# Shaping a helical minibinder against a DUF3558 domain protein

The starting design is an 80-residue minibinder with three helices, set against a DUF3558 domain-containing protein from Pseudonocardiaceae.

Target sequence: MRTRINLAIIGAVLATSALSGCTEKGTPVARDTGTPTTSATSPSKDDDPKSAPKVTKPLDAAGFIGKPCTLLASTQSTGLGLEAEGAQDQGVGDPFCSWSDKERRADYTVGFISPNRNGLSDTYRAMQKPGEAAYFEPTTVAGYPGVFVDGLDDRDRGHCKVIVGVRDELAFHVFSQGGPGRAACDKVKDIAGEVITTLKAGA

Starting binder: SERKREVFEEIQEEVIERLEEEDLNYREAVELFRDLLEEYAEDSDDDDDLDEDDIERMVDDFRKYVLPFVIQLKALEDEQ

Predicted structure:
Amino acid sequence: MRTRINLAIIGAVLATSALSGCTEKGTPVARDTGTPTTSATSPSKDDDPKSAPKVTKPLDAAGFIGKPCTLLASTQSTGLGLEAEGAQDQGVGDPFCSWSDKERRADYTVGFISPNRNGLSDTYRAMQKPGEAAYFEPTTVAGYPGVFVDGLDDRDRGHCKVIVGVRDELAFHVFSQGGPGRAACDKVKDIAGEVITTLKAGA
Amino acid sequence: SERKREVFEEIQEEVIERLEEEDLNYREAVELFRDLLEEYAEDSDDDDDLDEDDIERMVDDFRKYVLPFVIQLKALEDEQ
């Protein structure tokens, strides 16, 4: 019985997307021979001191964004000590998938952050502002740039988040609720590594 | 239950609207969510609807969804 729940959420979404459809402004016309250029590489943001490191080997994640429970196969989740199957949640924005470790009473959540259209650089710019991050600790996950970051620091209670860039324009996050204190940070990083394995395989 | 989910979603939307209208940071958004939940619990006729453990779990659930929105809003401010 889930009637009448979404009245409020629908309003916020409409206001955001209608404005900019990137339709008419800057008619970026492919000039000539349909070279499928991804072209208009932005003029470099490389020299922006608040941007994340560039992703040198971008991964194709498009088929996974709406199906986050496919990000870990059952052999990967059980190899990580999690239940074989995750549970998808619709969330706000992109859907998430959560896997449980019932022995430790911990849940681990994975999802993409496609509304952050500059990927990990959006995290870098937002969370380095005063008062936003309680922790902000750059790391590397399987050769991809990442950051441990949250607005409250309760890692000692097993709440840890890592955000990992897989393209310059796309990141995903792994978040723990519960778990073995600060060792949860190692676990979310291990989970993020397995997600990258899945993305590399393309399945 | 369905009532708890409906309360969660209503309060979440109000906090998101405040984030779009005011210069709240992440911690302030989480505190607002909690304050609104506690206010609802005080107005409830039935003490069993939302106890302190329910409030803590719902705050934890809100935290996993709200950070992407805070990042989106705060990153756009740098482009201005």

Binder helix 3 makes most of the contact, lying across the target's F96, I113, M127 and F175, with salt bridges to its K129, E132, D150 and D154. The beginning of helix 2 meets the target's loop at G151 and L152, and helix 1 reaches the target's V92.

Every structure and effect on binding here is computed, a judgement of a modelled interface rather than a measurement. Swaps are always in the binder, and each variant is built on, and compared with, the best design so far.

## Helix 2 and the target's loops

The first variant combines E20V, Y26W and D43Q. Binder E20 and D43 have no lasting contact with the target, while Y26 lies against the target's G151 and L152 and hydrogen-bonds through its backbone to E132. The variant is predicted to bind much worse. W26 gains a hydrogen bond to the target's D150 but leaves L152, and the binder shifts, separating its L67 from the target's M127. Tryptophan is the natural suspect, since the other new residues make no steady contact, but this variant cannot isolate it.

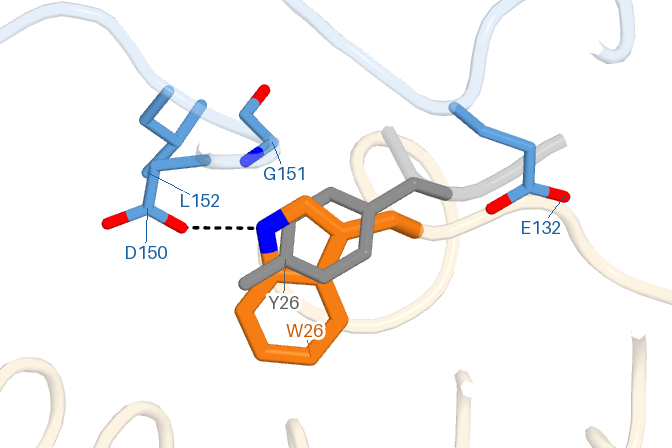
Y26W beside the target's E132, D150, G151 and L152, with the old side chain in gray, the new one in orange and target residues in blue. Throughout, dashed lines are the polar contacts of just the one model drawn; the description keeps to bonds found in a majority of the models.

Next comes Y26W alone, replacing the same tyrosine beside the target's G151 and L152. Predicted binding is again far worse. W26 now rests on the target's M127 and G151, without the bond to E132. The binder moves, and its L67 again loses M127. The larger ring probably cannot fit here without disturbing helix 3, so the starting design stands.

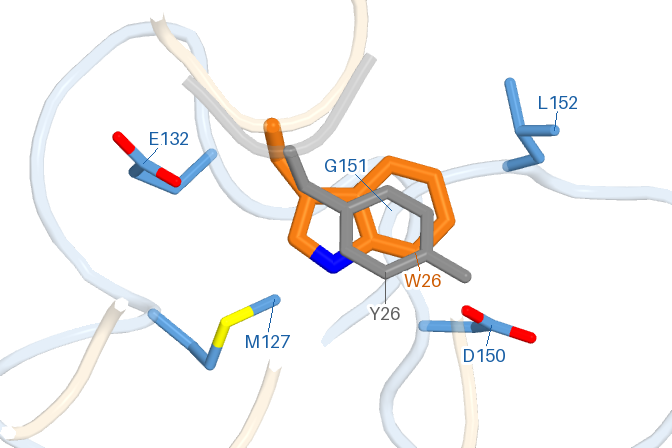
Y26W with the target's M127, E132, D150, G151 and L152.

## Along the face of helix 3

Y65K replaces a helix 3 tyrosine that hydrogen-bonds to the target's D89 and touches its G91 and F96. This variant is predicted to bind better and becomes the best design so far. K65 forms a salt bridge with D89 while keeping contact with F96, and a shift of the binder brings its L67 onto the target's F175. Lysine likely suits this spot because its charged tip complements the aspartate while its hydrocarbon stem can lie along an aromatic ring.

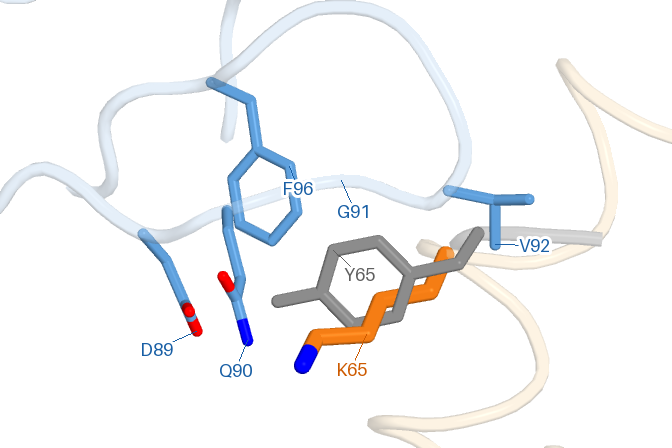
Y65K with the target's D89, G91, V92 and F96.

R63G, P68W and I71E all fall in helix 3. R63 forms salt bridges with the target's D150 and D154, P68 sits against its I113 and F175, and I71 against its T123, A126 and M127. The combination is predicted to bind far worse, and no reliable placement of the binder emerges. Each swap is a plausible cause: glycine removes the charge pairs and tends to destabilize a helix, tryptophan demands much more room, and glutamate puts a charge on a largely nonpolar patch.

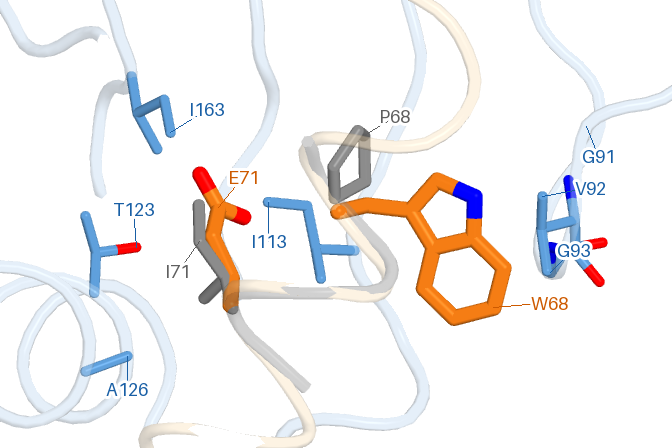
P68W and I71E, with the variant laid onto the earlier design's pose, near the target's I113, T123, A126 and I163.

The following variant carries R27N, L67I and D78M. In helix 2, R27 touches the target's L152. In helix 3, L67 lies among the target's M127, K161 and F175, and D78 pairs with its K129. Binding is predicted to be much worse. N27 adds a hydrogen bond to the backbone of the target's G151, but I67 keeps only K161, and M78 trades the salt bridge for simple contact with R125 and K129. Isoleucine branches closer to the backbone than leucine and may fill this site less well, though the lost charge pair could also matter.

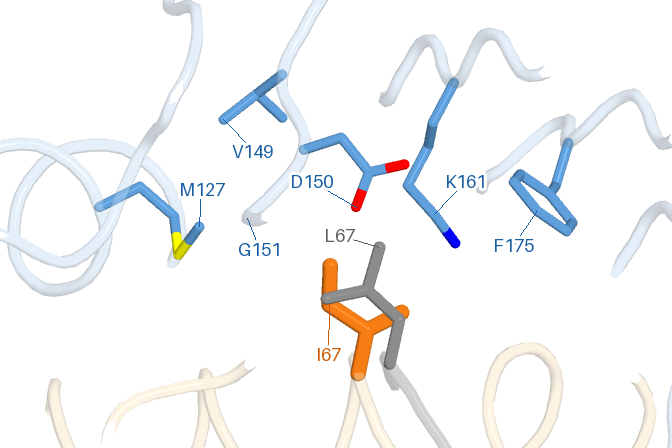
L67I among the target's M127, K161 and F175.

N25T, Q72T and L76R come together. N25, in the loop before helix 2, hydrogen-bonds to the backbone of the target's G131. In helix 3, Q72 touches the target's P115 and L76 has no regular partner. The design is predicted to bind better, and all three swaps are carried forward alongside K65. T25 rests against the target's E132, and T72 keeps P115 while adding a hydrogen bond to N116. The binder also resettles, bringing its I11 onto the target's I5. The new bond may help, whereas R76 lands near the like-charged R117 of the target, but no swap can be credited separately.

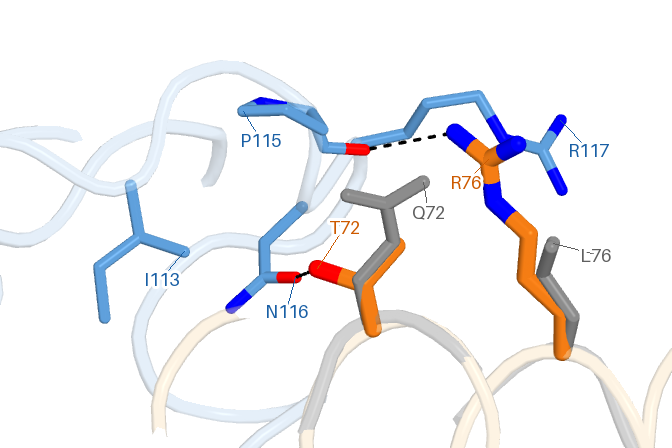
Q72T and L76R, with the old binder laid onto the new pose, beside the target's P115, N116 and R117.

D60T alters a helix 3 aspartate that touches the target's Q177. The prediction is for worse binding. T60 keeps Q177 and also reaches the target's F175, while binder Y26 loses the target's L152. These contacts offer no clear explanation, although the aspartate's charge may have suited the nearby R157 of the target.

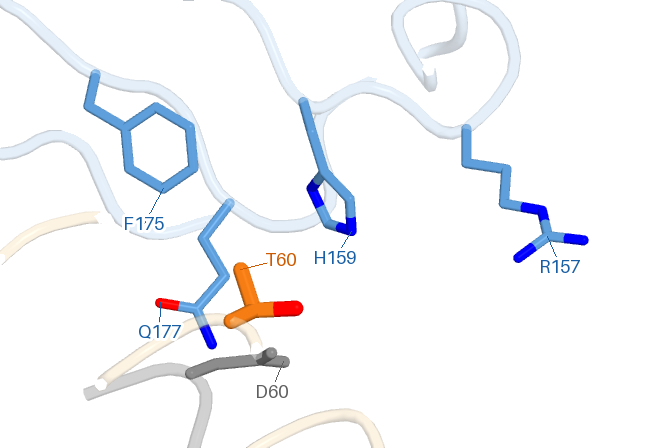
D60T near the target's R157, H159, F175 and Q177.

V70H replaces a helix 3 valine that only grazes the target's E132. Predicted binding is essentially unchanged, and the swap is not kept. H70 hydrogen-bonds to E132, but binder K74 loses some of its contact with that glutamate, so one interaction may simply offset another.

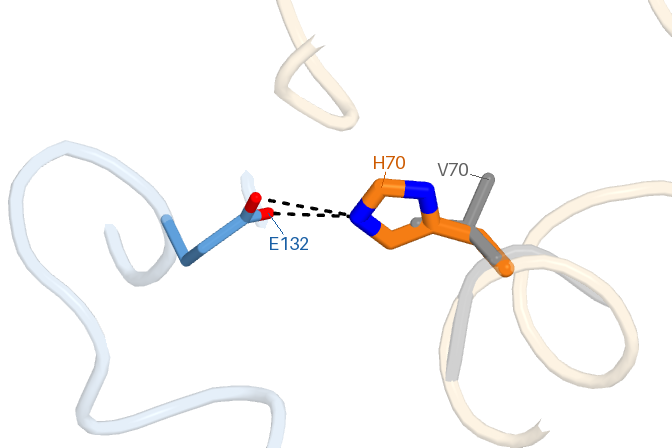
V70H beside the target's E132.

## Helix 1 and the neighbouring contacts

E10A, I16M and Y26W are tested together. In helix 1, E10 brushes the target's R4 and I5, and I16 leans on its V92. Y26 lies against the target's G151 and L152. This variant is predicted to bind worse. A10 has no lasting contact, M16 keeps V92, and W26 bonds to the target's D150 but gives up L152. As in both earlier W26 variants, binder L67 leaves the target's M127, which again suggests that the larger ring disturbs helix 3.

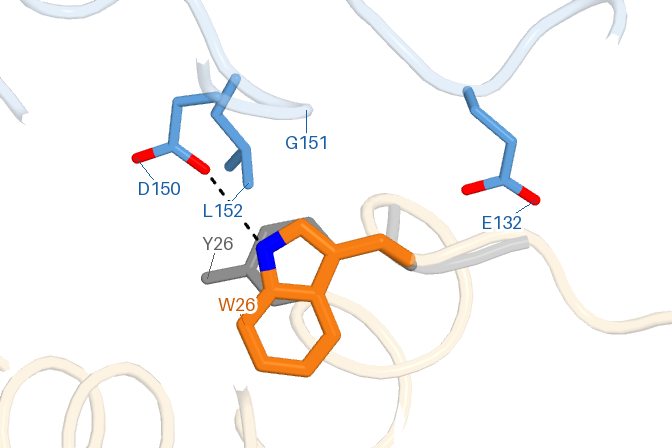
Y26W with the target's E132, D150, G151 and L152.

I16M is then made alone, at the contact with the target's V92. It too is predicted to bind worse. M16 still touches V92, and binder I11 loses the target's I5. Flexible methionine may make a less settled contact than isoleucine, but the contacts say little about why.

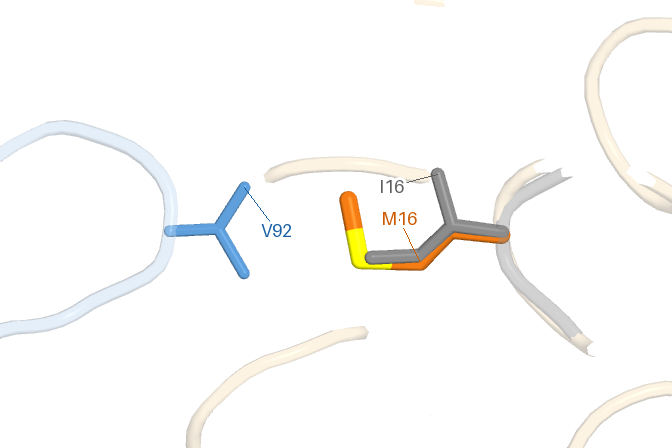
I16M, with the old binder laid onto the new pose, beside the target's V92.

R63A, L67I and I71A return to helix 3. R63 pairs with the target's D150 and D154, L67 touches its M127, K161 and F175, and I71 covers its D122, T123, A126 and M127. Much worse binding is predicted. A63 retains only the target's L152, I67 has no steady partner, and A71 just reaches A126. The binder slides and forms new salt bridges, from its E56 and R57 to the target's R157 and D107 respectively. These apparently cannot replace the central charge pairs and nonpolar packing.

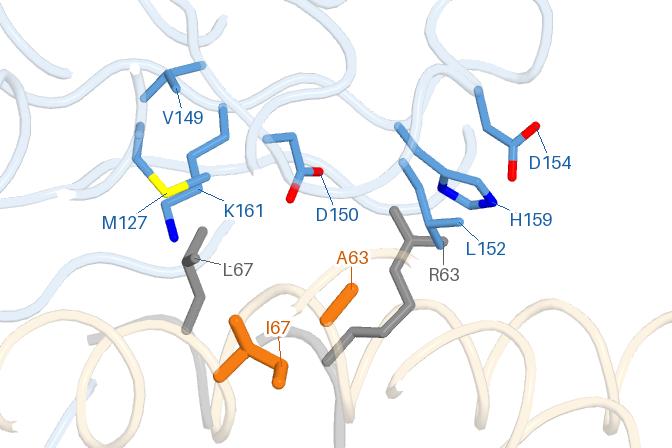
R63A and L67I near the target's M127, D150, D154 and K161.

E14Y changes a helix 1 glutamate lying against the target's L7. The variant is predicted to bind about as well as the best design so far and is not adopted. Y14 makes no consistent contact, and binder I11 comes off the target's I5. Both contacts therefore look dispensable, so losing the one to I5 is a weak explanation for other variants' outcomes.

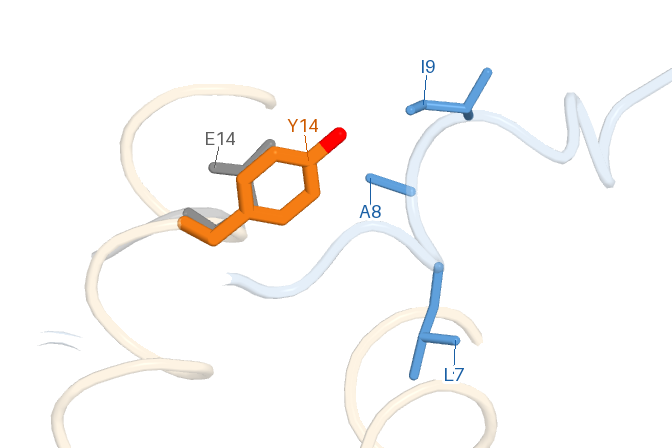
E14Y near the target's L7, A8 and I9.

E10D, L36K and K74W span all three helices. E10 skims the target's R4 and I5, L36 touches its I9, and K74 lies along its A126 and K129 while forming a salt bridge with E132. Together they are predicted to bind far worse. D10 and K36 have no regular partners, W74 makes only glancing contact with K129, and the binder shifts. Losing the lysine's charge pair is a likely cost, though the charge introduced at position 36 may also unsettle the binder's fold.

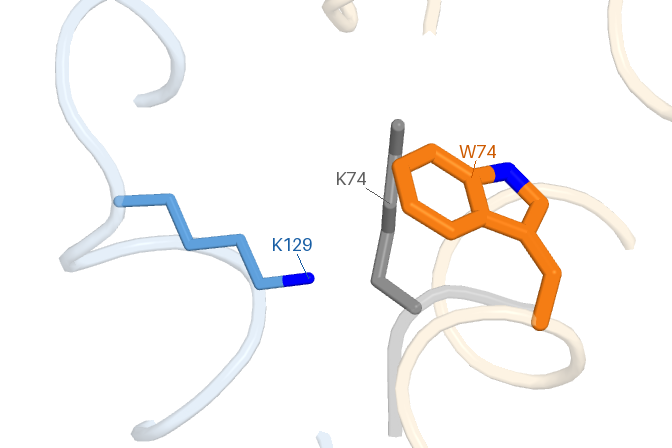
K74W, with the old binder laid onto the new pose, beside the target's K129.

## The aromatic patch and the interface rim

K64H, T72I and E79D run along helix 3. K64 lies on the target's F96 and T109 and hydrogen-bonds to its Q177. T72 touches the target's P115 and bonds to N116, while E79 bonds to the target's N118 near the like-charged D122. Predicted binding is much worse, and the binder adopts a different pose. H64 turns to the target's K161 and F175, I72 lacks the hydroxyl for a side-chain bond to N116, and D79 loses N118. These polar contacts may jointly hold the helix in register.

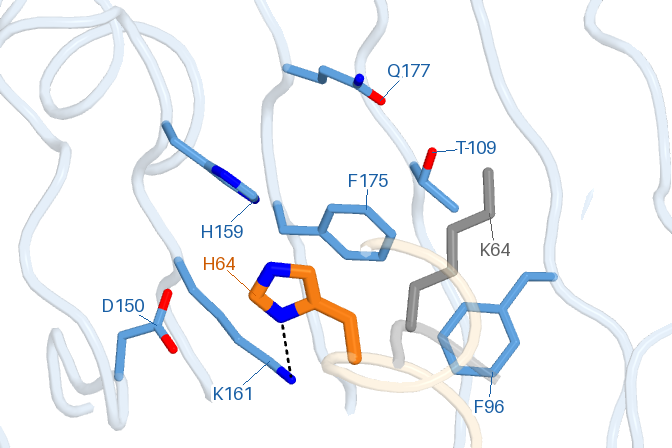
K64H among the target's F96, T109, K161, F175 and Q177.

V7R replaces a helix 1 valine in faint contact with the target's I5. The design is predicted to bind worse. R7 finds no lasting partner, and binder Y26 loses the target's L152. Repulsion from the arginines near the target's N-terminus is conceivable, but the contacts do not establish a cause.

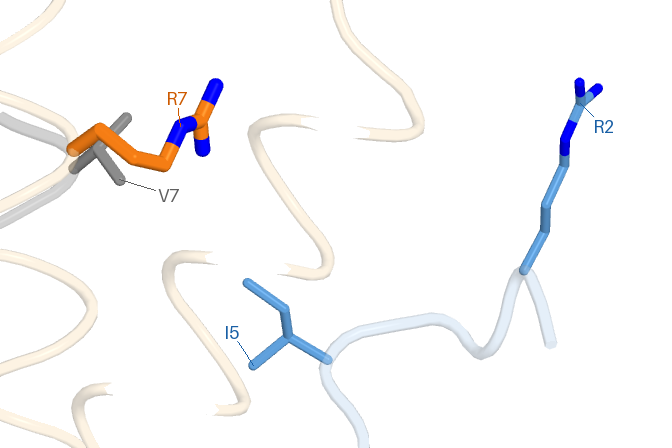
V7R near the target's R2 and I5.

Another variant combines E10F, Y26N and V66I. E10 is at the fringe by the target's R4 and I5, Y26 rests on its G151 and L152, and V66, in helix 3, lightly touches its V92. Far worse binding is predicted. I66 sits more fully against V92, and F10 makes no steady contact. N26 loses G151 and L152, and as the binder shifts, its P68 leaves the target's F175. Asparagine may be too small where tryptophan seemed too large, though this swap is not isolated.

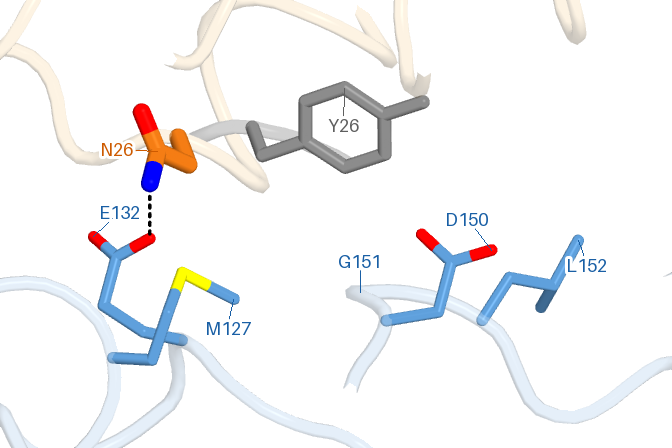
Y26N with the target's M127, E132, G151 and L152.

P68F replaces the helix 3 proline that sits against the target's I113 and F175. This single swap is predicted to bind much worse. F68 keeps I113 but exchanges F175 for the target's H173. Proline is usually unwelcome within a helix, yet here its compact ring, or the bend it encourages, seems to suit the surface. That reading also fits the earlier variant containing P68W.

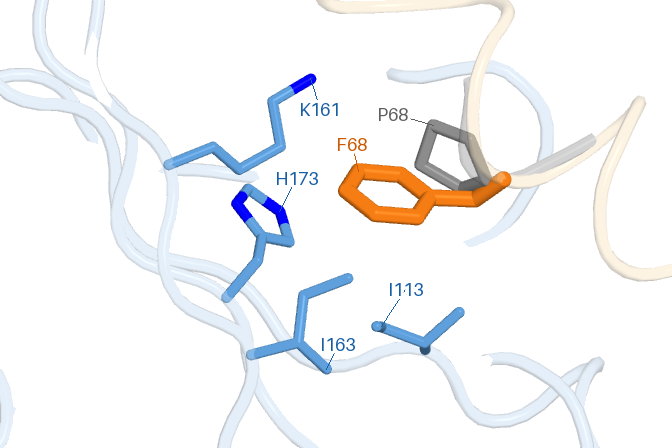
P68F, with the old binder laid onto the new pose, near the target's I113, K161, I163 and H173.

D60E, K65F and T72Q again involve helix 3. D60 touches the target's Q177, K65 pairs with its D89 and lies on F96, and T72 meets its P115 and N116. The variant is predicted to bind far worse. E60 moves to the target's H159, and Q72 loses the hydrogen bond to N116. F65 spreads over the target's G91, V92 and F96 but cannot form the salt bridge. Together with Y65K, this suggests that charge matters more than aromatic surface at position 65.

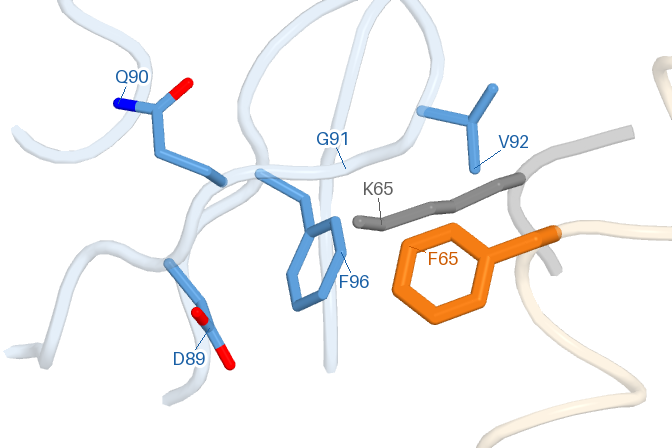
K65F with the target's D89, G91, V92 and F96.

## What the target asks of a binder

The best design overall carries N25T, Y65K, Q72T and L76R. It has a confidently modelled interface and is predicted to bind far better than the starting design.

Final binder: SERKREVFEEIQEEVIERLEEEDLTYREAVELFRDLLEEYAEDSDDDDDLDEDDIERMVDDFRKKVLPFVITLKAREDEQ

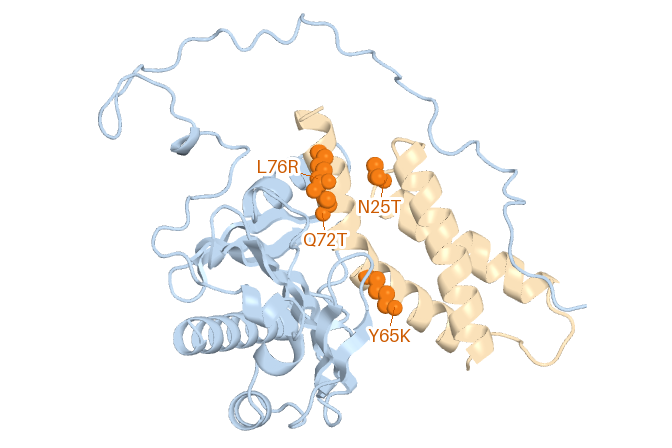
The whole final complex, with the target in pale blue, the binder in pale orange and the side chains that differ from the start as orange spheres.

The predictions favor a helix 3 with a closely fitted nonpolar centre: leucine at 67 against the target's M127 and F175, proline at 68 against its I113 and F175, and isoleucine at 71 against its A126 and M127. Around this centre they favor long, positively charged side chains facing the target's acids, with binder K65 meeting D89, R63 meeting D150 and D154, and K74 meeting E132. Binder K64 and T72 add hydrogen bonds to the target's Q177 and N116, and D78 pairs with its K129. Outside helix 3, tyrosine at 26 suits the target's G151 and L152 loop, and isoleucine at 16 suits its V92.

Single swaps give the firmest evidence, supporting K65, P68, Y26, I16, D60 and V7. The other preferences rest on grouped swaps and are less certain. The predictions argue against bulkier rings at 26 and 68, against shrinking the central side chains, and against trading salt bridges for nonpolar contact. An added contact alone earns little when it displaces one that already fits.